# Designing a nanobody against a Campylobacter helix-turn-helix regulator

The target, a Campylobacter helix-turn-helix transcriptional regulator or one domain of it: MKNEAALAVGARLASVRKAENLKQIQMAKKFDVSPRIYSYIESGVSPLRPEMMIILFKEFKVDLQWLITGEAIPTSKEVLNTMRVK

The starting nanobody: QVQLQESGGGLVQAGGSLRLSCAASGSISEYSFMGWYRQAPGKQREFVAISYLTITFYAGSVKGRFTISRDNAKNTVYLQMNSLEPEDTAVYYCNVLEVYSAYWGQGTQVTVSA

Modelled complex:
């Protein structure tokens, strides 16, 4: 696993958690993983799992293009809001 | 490196149907997200549909009219578009998301005439 990409994805995941005022243990429960596994993912030691991406998209309304690449999606604010809200 | 090739676009009258295909070359995980976005002239690109394993999601404007499907053996995703309306006119782009990579196709034009 390439550390720079994993570190960046983990940092963006941490920012999502902090914006929701959640602790890592609460996030781990939402993703049905152990707190240790969640901590490894957020710190970039372990890769983000596709099942977590589904939860982030549906429940946290996270733009997956941004989460994966860090770049603003080349689509409208309306598309970004749809991915984040719905 | 993944390359995506869309096909199936064209001109169709309102109420008609089209089926888009997107074939991926190169290595794609069965756990990747495959989906469709579209961009109408003078507008920004918008989400249409996405597929992950057996799970699908649709934009509200196309739900019930469009169906996304996936053939993992062929690394291909499809978009069946029914009950087409002039507002569906756009360039349709295939998209693949993996854990650390995002890929886009070149787009295929769909034009729906009144």
């Amino acid at each position: 696993m390439k550390n720079e990409a994993a570190l960046a994805v983990g940092a963006r995941l941490a920012s999502v958690r902090k914006a929701e005022n959640l602790k890592q243990i609460q996030m781990a429960k939402k993703f049905d993983v152990s707190p240790r596994i969640y901590s490894y993912i957020e710190s970039g030691v372990s890769p983000l799992r596709p099942e977590m991406m589904i939860i982030l998209f549906k429940e946290f309304k996270v733009d997956l293009q941004w989460l994966i690449t860090g770049e603003a999606i080349p689509t409208s604010k309306e598309v970004l809001n749809t991915m984040r809200v719905k | 490196q993944v390359q995506l090739q869309e096909s199936g676009g064209g001109l169709v009258q309102a109420g008609g149907s089209l089926r888009l295909s997107c074939a991926a070359s190169g290595s794609i995980s069965e756990y990747s997200f495959m989906g469709w976005y579209r961009q109408a002239p003078g507008k920004q690109r918008e989400f249409v549909a996405i597929s992950y394993l057996t799970i699908t999601f649709y934009a509200g404007s196309v739900k019930g009219r469009f169906t996304i499907s996936r053939d993992n053996a062929k690394n291909t995703v499809y978009l069946q578009m029914n009950s087409l309306e002039p507002e569906d006119t756009a360039v349709y782009y295939c998209n693949v998301l993996e854990v650390y990579s995002a890929y886009w196709g070149q787009g295929t034009q769909v034009t729906v005439s009144a």

The site included the target's helical residues P50, M53, I54, F57, K58, L64, Q65 and I68, with neighboring loops. Initially, binder F33 (CDR1) lay against target P50, M53, I54 and L64, flanked by CDR2, CDR3 and framework side chains. Numbering is sequential along each chain, without an antibody scheme, and substitutions always refer to the binder.

Every structure and binding effect here was computed, not measured. The parent sequence means the best design at the start of each round.

## Round 1

Judged against the parent sequence, E98V+Y100L had a looser predicted hold and no reliable pose. In CDR3, E98 had only grazed target I68, whereas Y100 had rested on target A5, A6, V9 and P47. Leucine may have covered that nonpolar patch less well, though the two effects could not be separated.

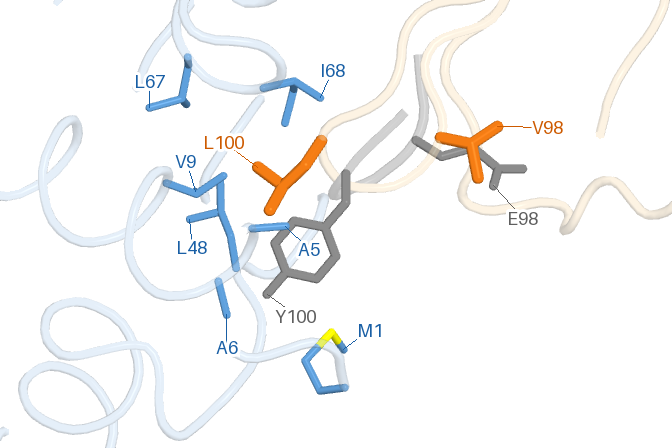
Y100L+E98V overlaid on the parent pose near target A5, V9 and I68, with old side chains gray, new ones orange and target residues blue. Here and below, any dashes link polar atoms that lie close in one sampled model; a bond that most other predictions lack is treated as absent in the text.

## Round 2

V99W was expected to come out about level with the parent sequence. This CDR3 valine had brushed target P47, L48 and I68, while tryptophan found no lasting contact. The extra bulk apparently added nothing, and valine stayed.

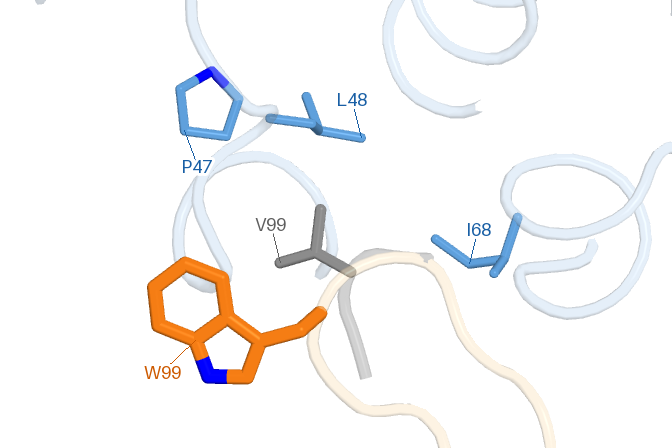
V99W with target P47, L48 and I68.

## Round 3

Predicted affinity increased with L53K+E98S, which became the parent sequence. In CDR2, L53 had lacked a stable contact, and lysine now just reached target E51. Serine kept the glancing contact with target I68 and added one with M53. Placing positive charge near a glutamate, or removing negative charge beside nonpolar residues, might have helped, but such faint contacts explained little.

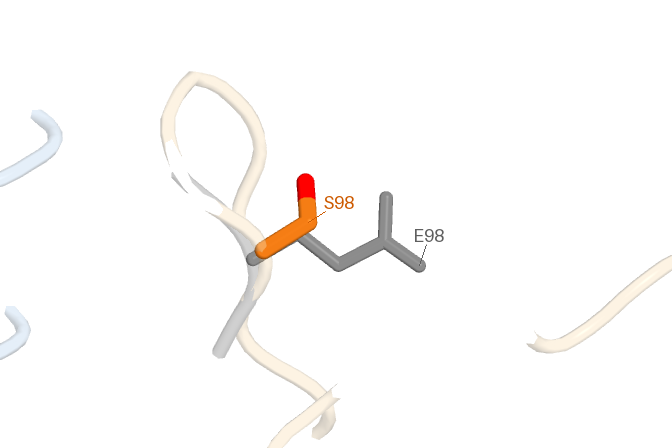
E98S, with no target residue close enough to be drawn.

## Round 4

For Y31W+I55M+Y100I+A102D, the prediction was much weaker binding, without a dependable pose. Binder Y31 (CDR1), I55 (CDR2) and A102 (CDR3) had only skimmed the target, at P50, I54 and Q65/T69 respectively. Y100 had made the substantial contacts, so losing its ring was one possible cause. A new charge at 102 was another.

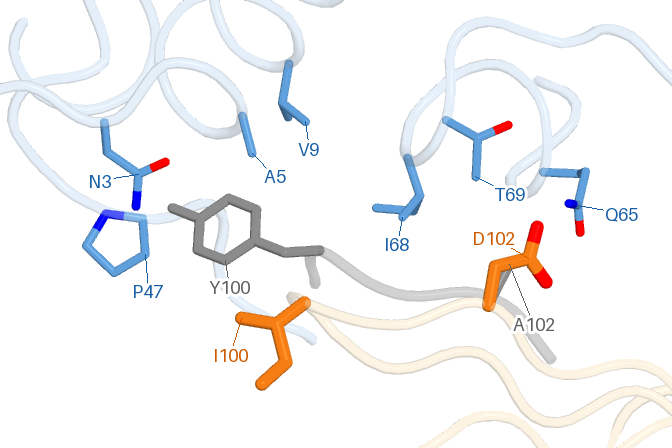
Y100I+A102D overlaid on the parent pose near target A5, P47, Q65 and T69.

## Round 5

Compared with the parent sequence, A102S had a firmer modelled grip and was carried forward. Alanine had grazed target Q65 and T69, whereas serine's hydroxyl allowed a hydrogen bond to Q65. The pose shifted: binder Y37 and N95 also hydrogen-bonded to Q65, and Y37 packed against it. Binder F33, L97 and W104 lost packing on target L64, Q65 and I73 respectively. Satisfying the glutamine's amide probably outweighed those losses.

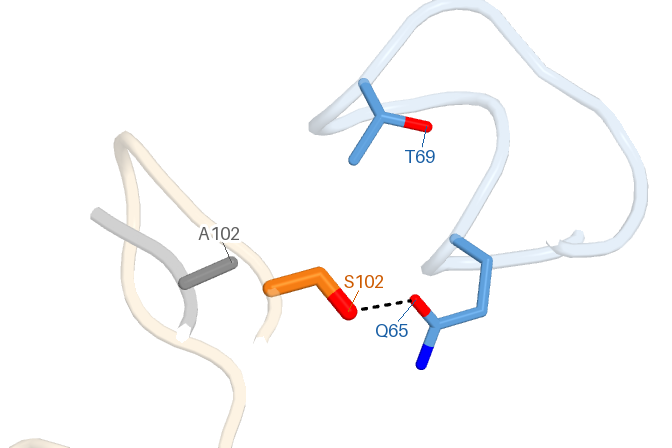
A102S with target Q65 and T69.

## Round 6

Y52D+S98D+Y100T+S101I was expected to fall far behind the parent sequence, and its pose was uncertain. In CDR2, Y52 had covered target P50 and I54 and hydrogen-bonded to E51. Aspartate there would remove the ring and risk repelling E51. Y100, by then against target N3, A5 and A6, also lost its ring, while S98 and S101 had been marginal contacts.

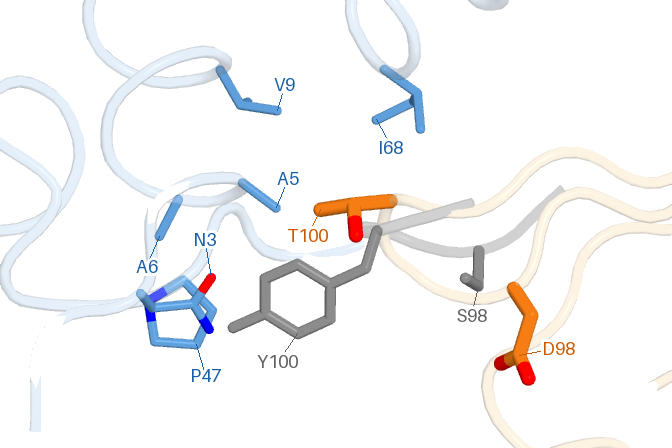
Y100T+S98D overlaid on the parent pose near target N3, A5, P47 and I68.

## Round 7

Computed affinity dropped sharply with L97D+Y100R, and no convincing pose emerged. L97 in CDR3 had nestled against target M53, L64 and I68, and Y100 against N3, A5 and A6. Burying a charge costs its hydration, so aspartate probably suited the greasy surroundings of 97 poorly, although arginine may have contributed.

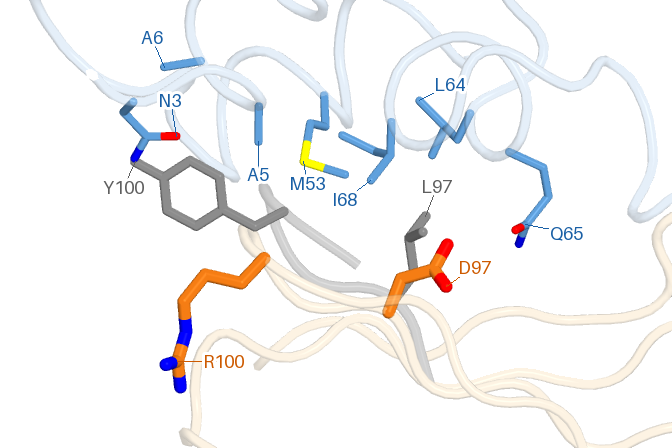
L97D+Y100R overlaid on the parent pose near target A5, M53, L64 and I68.

## Round 8

The predicted call on Y31R+F33R was greatly reduced binding, with no trustworthy pose. Y31 had merely brushed target P50, but F33 had covered P50, M53 and I54. That patch offered no counter-charge, making arginine at 33 the likelier problem.

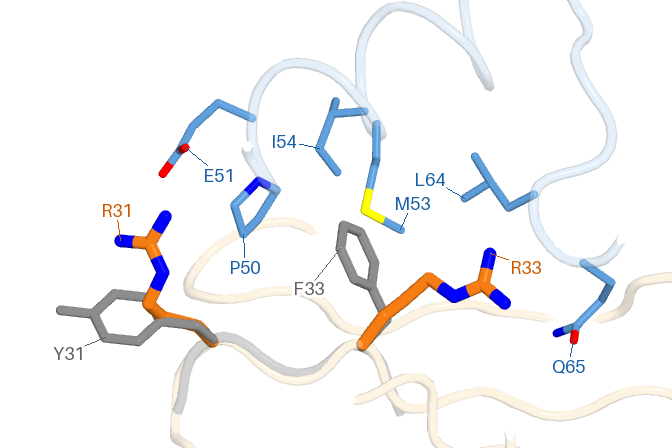
F33R+Y31R overlaid on the parent pose near target P50, M53 and I54.

## Round 9

Relative to the parent sequence, F57E+S98W+Y100V+S101Y held the target more loosely in the model. In CDR2, E57 kept contact with target F57 and K58 and formed a salt bridge to K58, but lost I54. Binder W98 found no steady partner, V100 retained only target A5, and Y101, like serine, grazed I68.

As the pose moved, binder K53 paired with target E51, while L97 lost target M53 and V99 lost P50. The salt bridges apparently did not repay the lost packing.

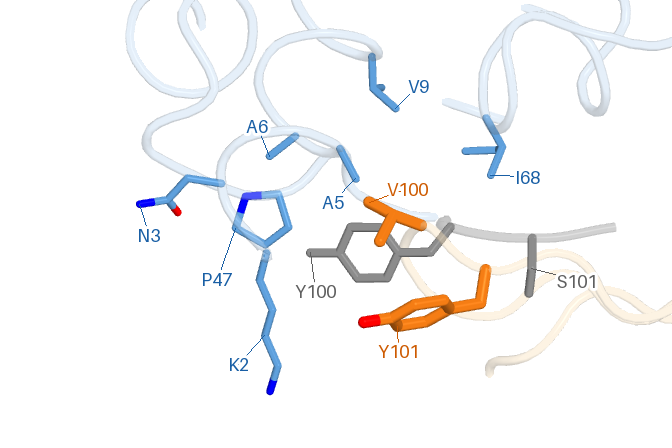
Y100V+S101Y with target N3, A5, A6 and I68.

## Round 10

L97K+S102L was projected to finish well behind the parent sequence and could not be placed reliably. Lysine brought charge to where leucine had met target M53, L64 and I68, while leucine at 102 could not replace serine's hydrogen bond to target Q65. Either mismatch might have been enough.

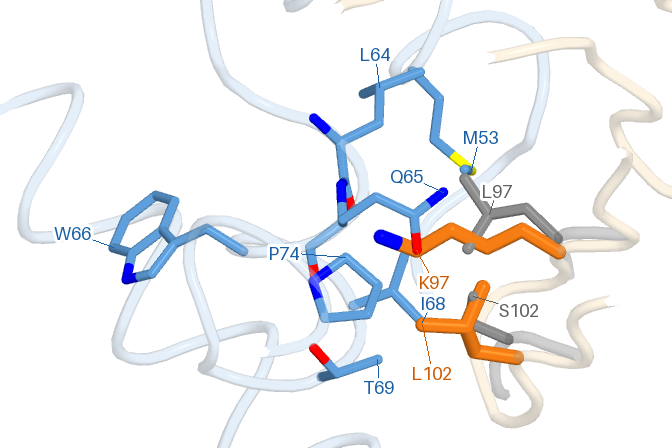
L97K+S102L overlaid on the parent pose near target M53, L64, Q65 and I68.

## Round 11

Predicted affinity decreased with I55F. Isoleucine had only skimmed target I54, whereas phenylalanine lay against I54, F57 and K58, and binder K53 gained a salt bridge to target E51. However, binder F57 lost target I54, and binder Y37 lost its hydrogen bond and packing with target Q65. The ring seemed to gain contacts at the expense of established ones.

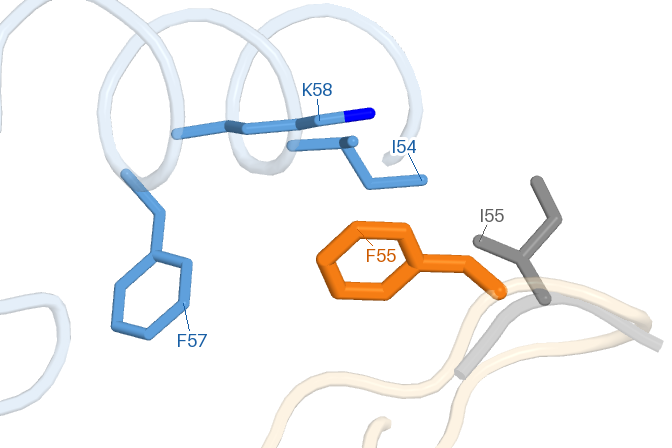
I55F with target I54, F57 and K58.

## Round 12

For Y31W+Y100Q+S101A+S102F, the forecast was much poorer binding, with the pose left in doubt. Y31 and S101 had been peripheral, near target P50 and I68. More plausible causes were losing Y100's ring against target N3, A5 and A6, and S102's hydrogen bond to target Q65.

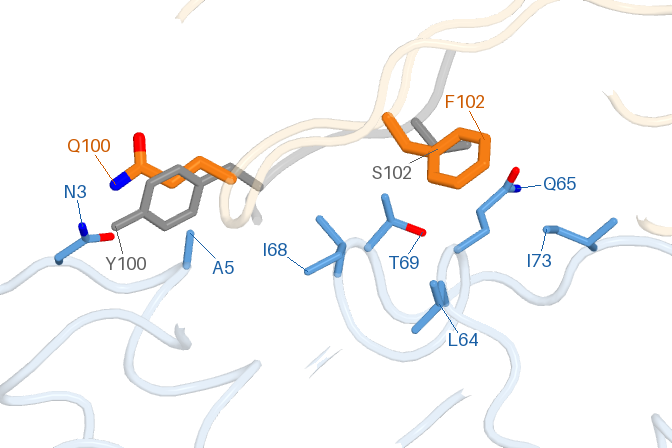
Y100Q+S102F with target N3, A5, Q65 and T69.

## Round 13

Judged against the parent sequence, I50F+I55E+F57L+Y100W had a far firmer predicted hold, and it was carried forward. In CDR2, F50 packed against target L64, which isoleucine had only grazed. E55 lay along target I54 and formed a salt bridge with K58, while L57 preserved phenylalanine's contacts with target I54, F57 and K58. W100 sat on target P47 instead of N3, A5 and A6.

Binder Y31 gained packing on target P50, F33 regained L64, and Y37 traded a hydrogen bond to Q65 for one to D63. Adding a charge pair along with nonpolar coverage plausibly helped, but no substitution could be credited alone.

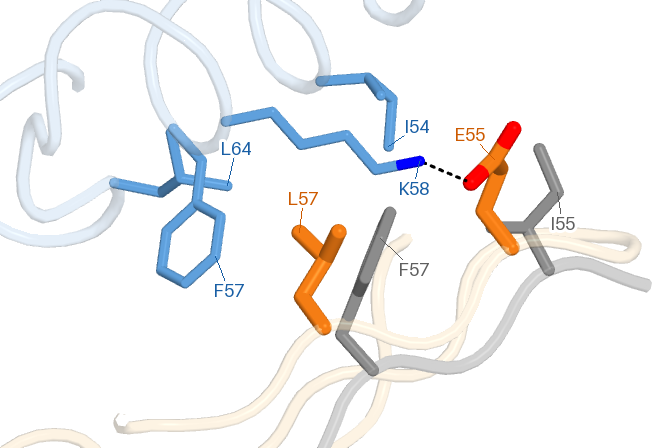
F57L+I55E with target I54, F57, K58 and L64.

## Round 14

F33I+Y52G+L57F+N95Q was expected to trail the parent sequence by a wide margin. Of F33's target partners P50, M53, I54 and L64, isoleucine kept only M53. Glycine gave up Y52's packing on P50 and I54, and binder F57 lost I54 too.

In the shifted pose, Q95 (CDR3) hydrogen-bonded to target Q65, which asparagine had only brushed. Binder F50 reached target F57, and W100 reached A5 and A6, but Y37 lost target D63 and its hydrogen bond to the Q65 backbone. Uncovering P50 and I54 probably cost more than these gains returned.

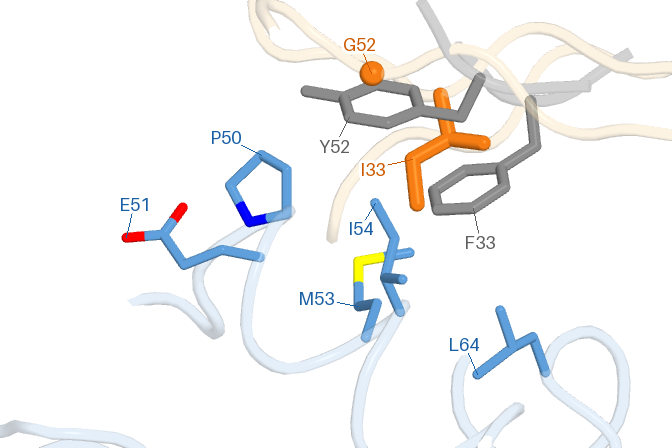
F33I+Y52G with target P50, M53, I54 and L64.

## Round 15

Modelled affinity fell steeply with F33K+Y52F+L97M+V99L, leaving no credible pose. Three substitutions were fairly conservative: Y52 had rested on target P50 and I54, L97 on M53, L64, Q65 and I68, and V99 on L48. Lysine in F33's hydrophobic seat was the most obvious mismatch, though it was not tested alone.

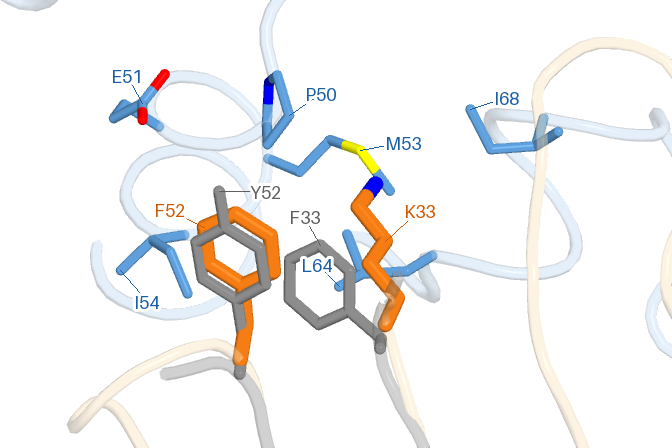
F33K+Y52F overlaid on the parent pose near target P50, M53, I54 and L64.

## Round 16

The prediction for F33D+E55N+L57W+L97W was severely reduced binding, with no well-supported pose. Aspartate put charge where F33 had met nonpolar residues, and neutral asparagine could not keep E55's salt bridge to target K58. The tryptophans may also have crowded the places the leucines had filled, by target I54 and F57 and by M53 and L64.

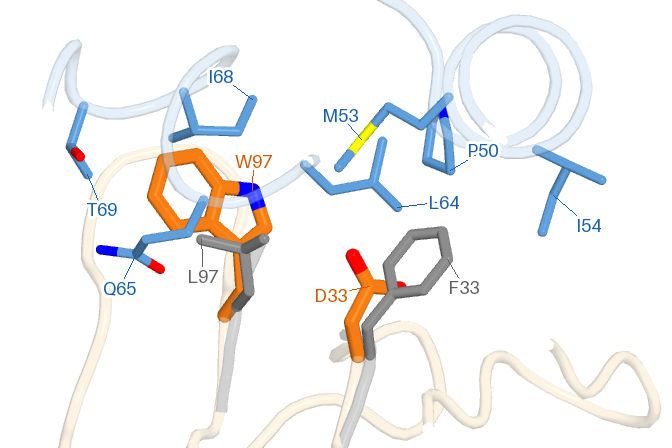
L97W+F33D overlaid on the parent pose near target P50, M53, L64 and I68.

## What this target wants

The best design came from round 13 and carried I50F+L53K+I55E+F57L+E98S+Y100W+A102S. It was predicted to bind far better than the start, with a confidently modelled interface.

Its sequence: QVQLQESGGGLVQAGGSLRLSCAASGSISEYSFMGWYRQAPGKQREFVAFSYKTETLYAGSVKGRFTISRDNAKNTVYLQMNSLEPEDTAVYYCNVLSVWSSYWGQGTQVTVSA

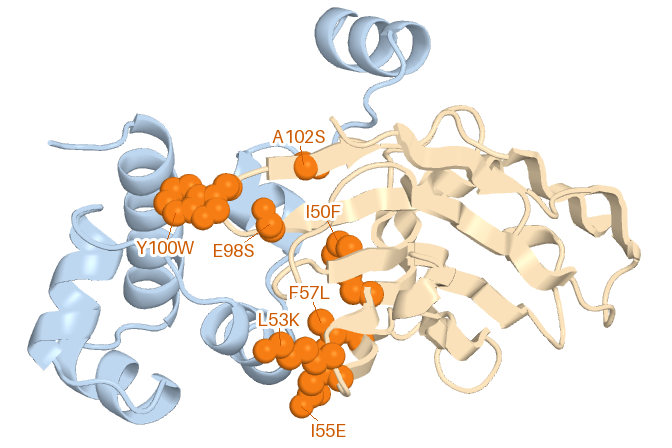
The whole final complex, with the target pale blue, the binder pale orange and side chains that differ from the start as orange spheres.

The predictions favor nonpolar coverage of target P50, M53, I54, F57, L64 and I68, supplied by aromatic rings at binder 31, 33, 47, 50 and 52 and leucines at 57 and 97. They also favor a large aromatic at binder 100, near target P47. Polar groups fit where they have partners: serine at 102 for target Q65, framework Y37 for D63 and the Q65 backbone, and glutamate at 55 for K58.

They disfavor charge at binder 33 or 97, loss of the ring at 33, 52 or 100, phenylalanine at 55, and bulky nonpolar residues at 102. Salt bridges gained while packing was lost did not improve predicted binding. Only A102S, I55F and V99W were tested alone, so the other preferences remain inferences from combined substitutions.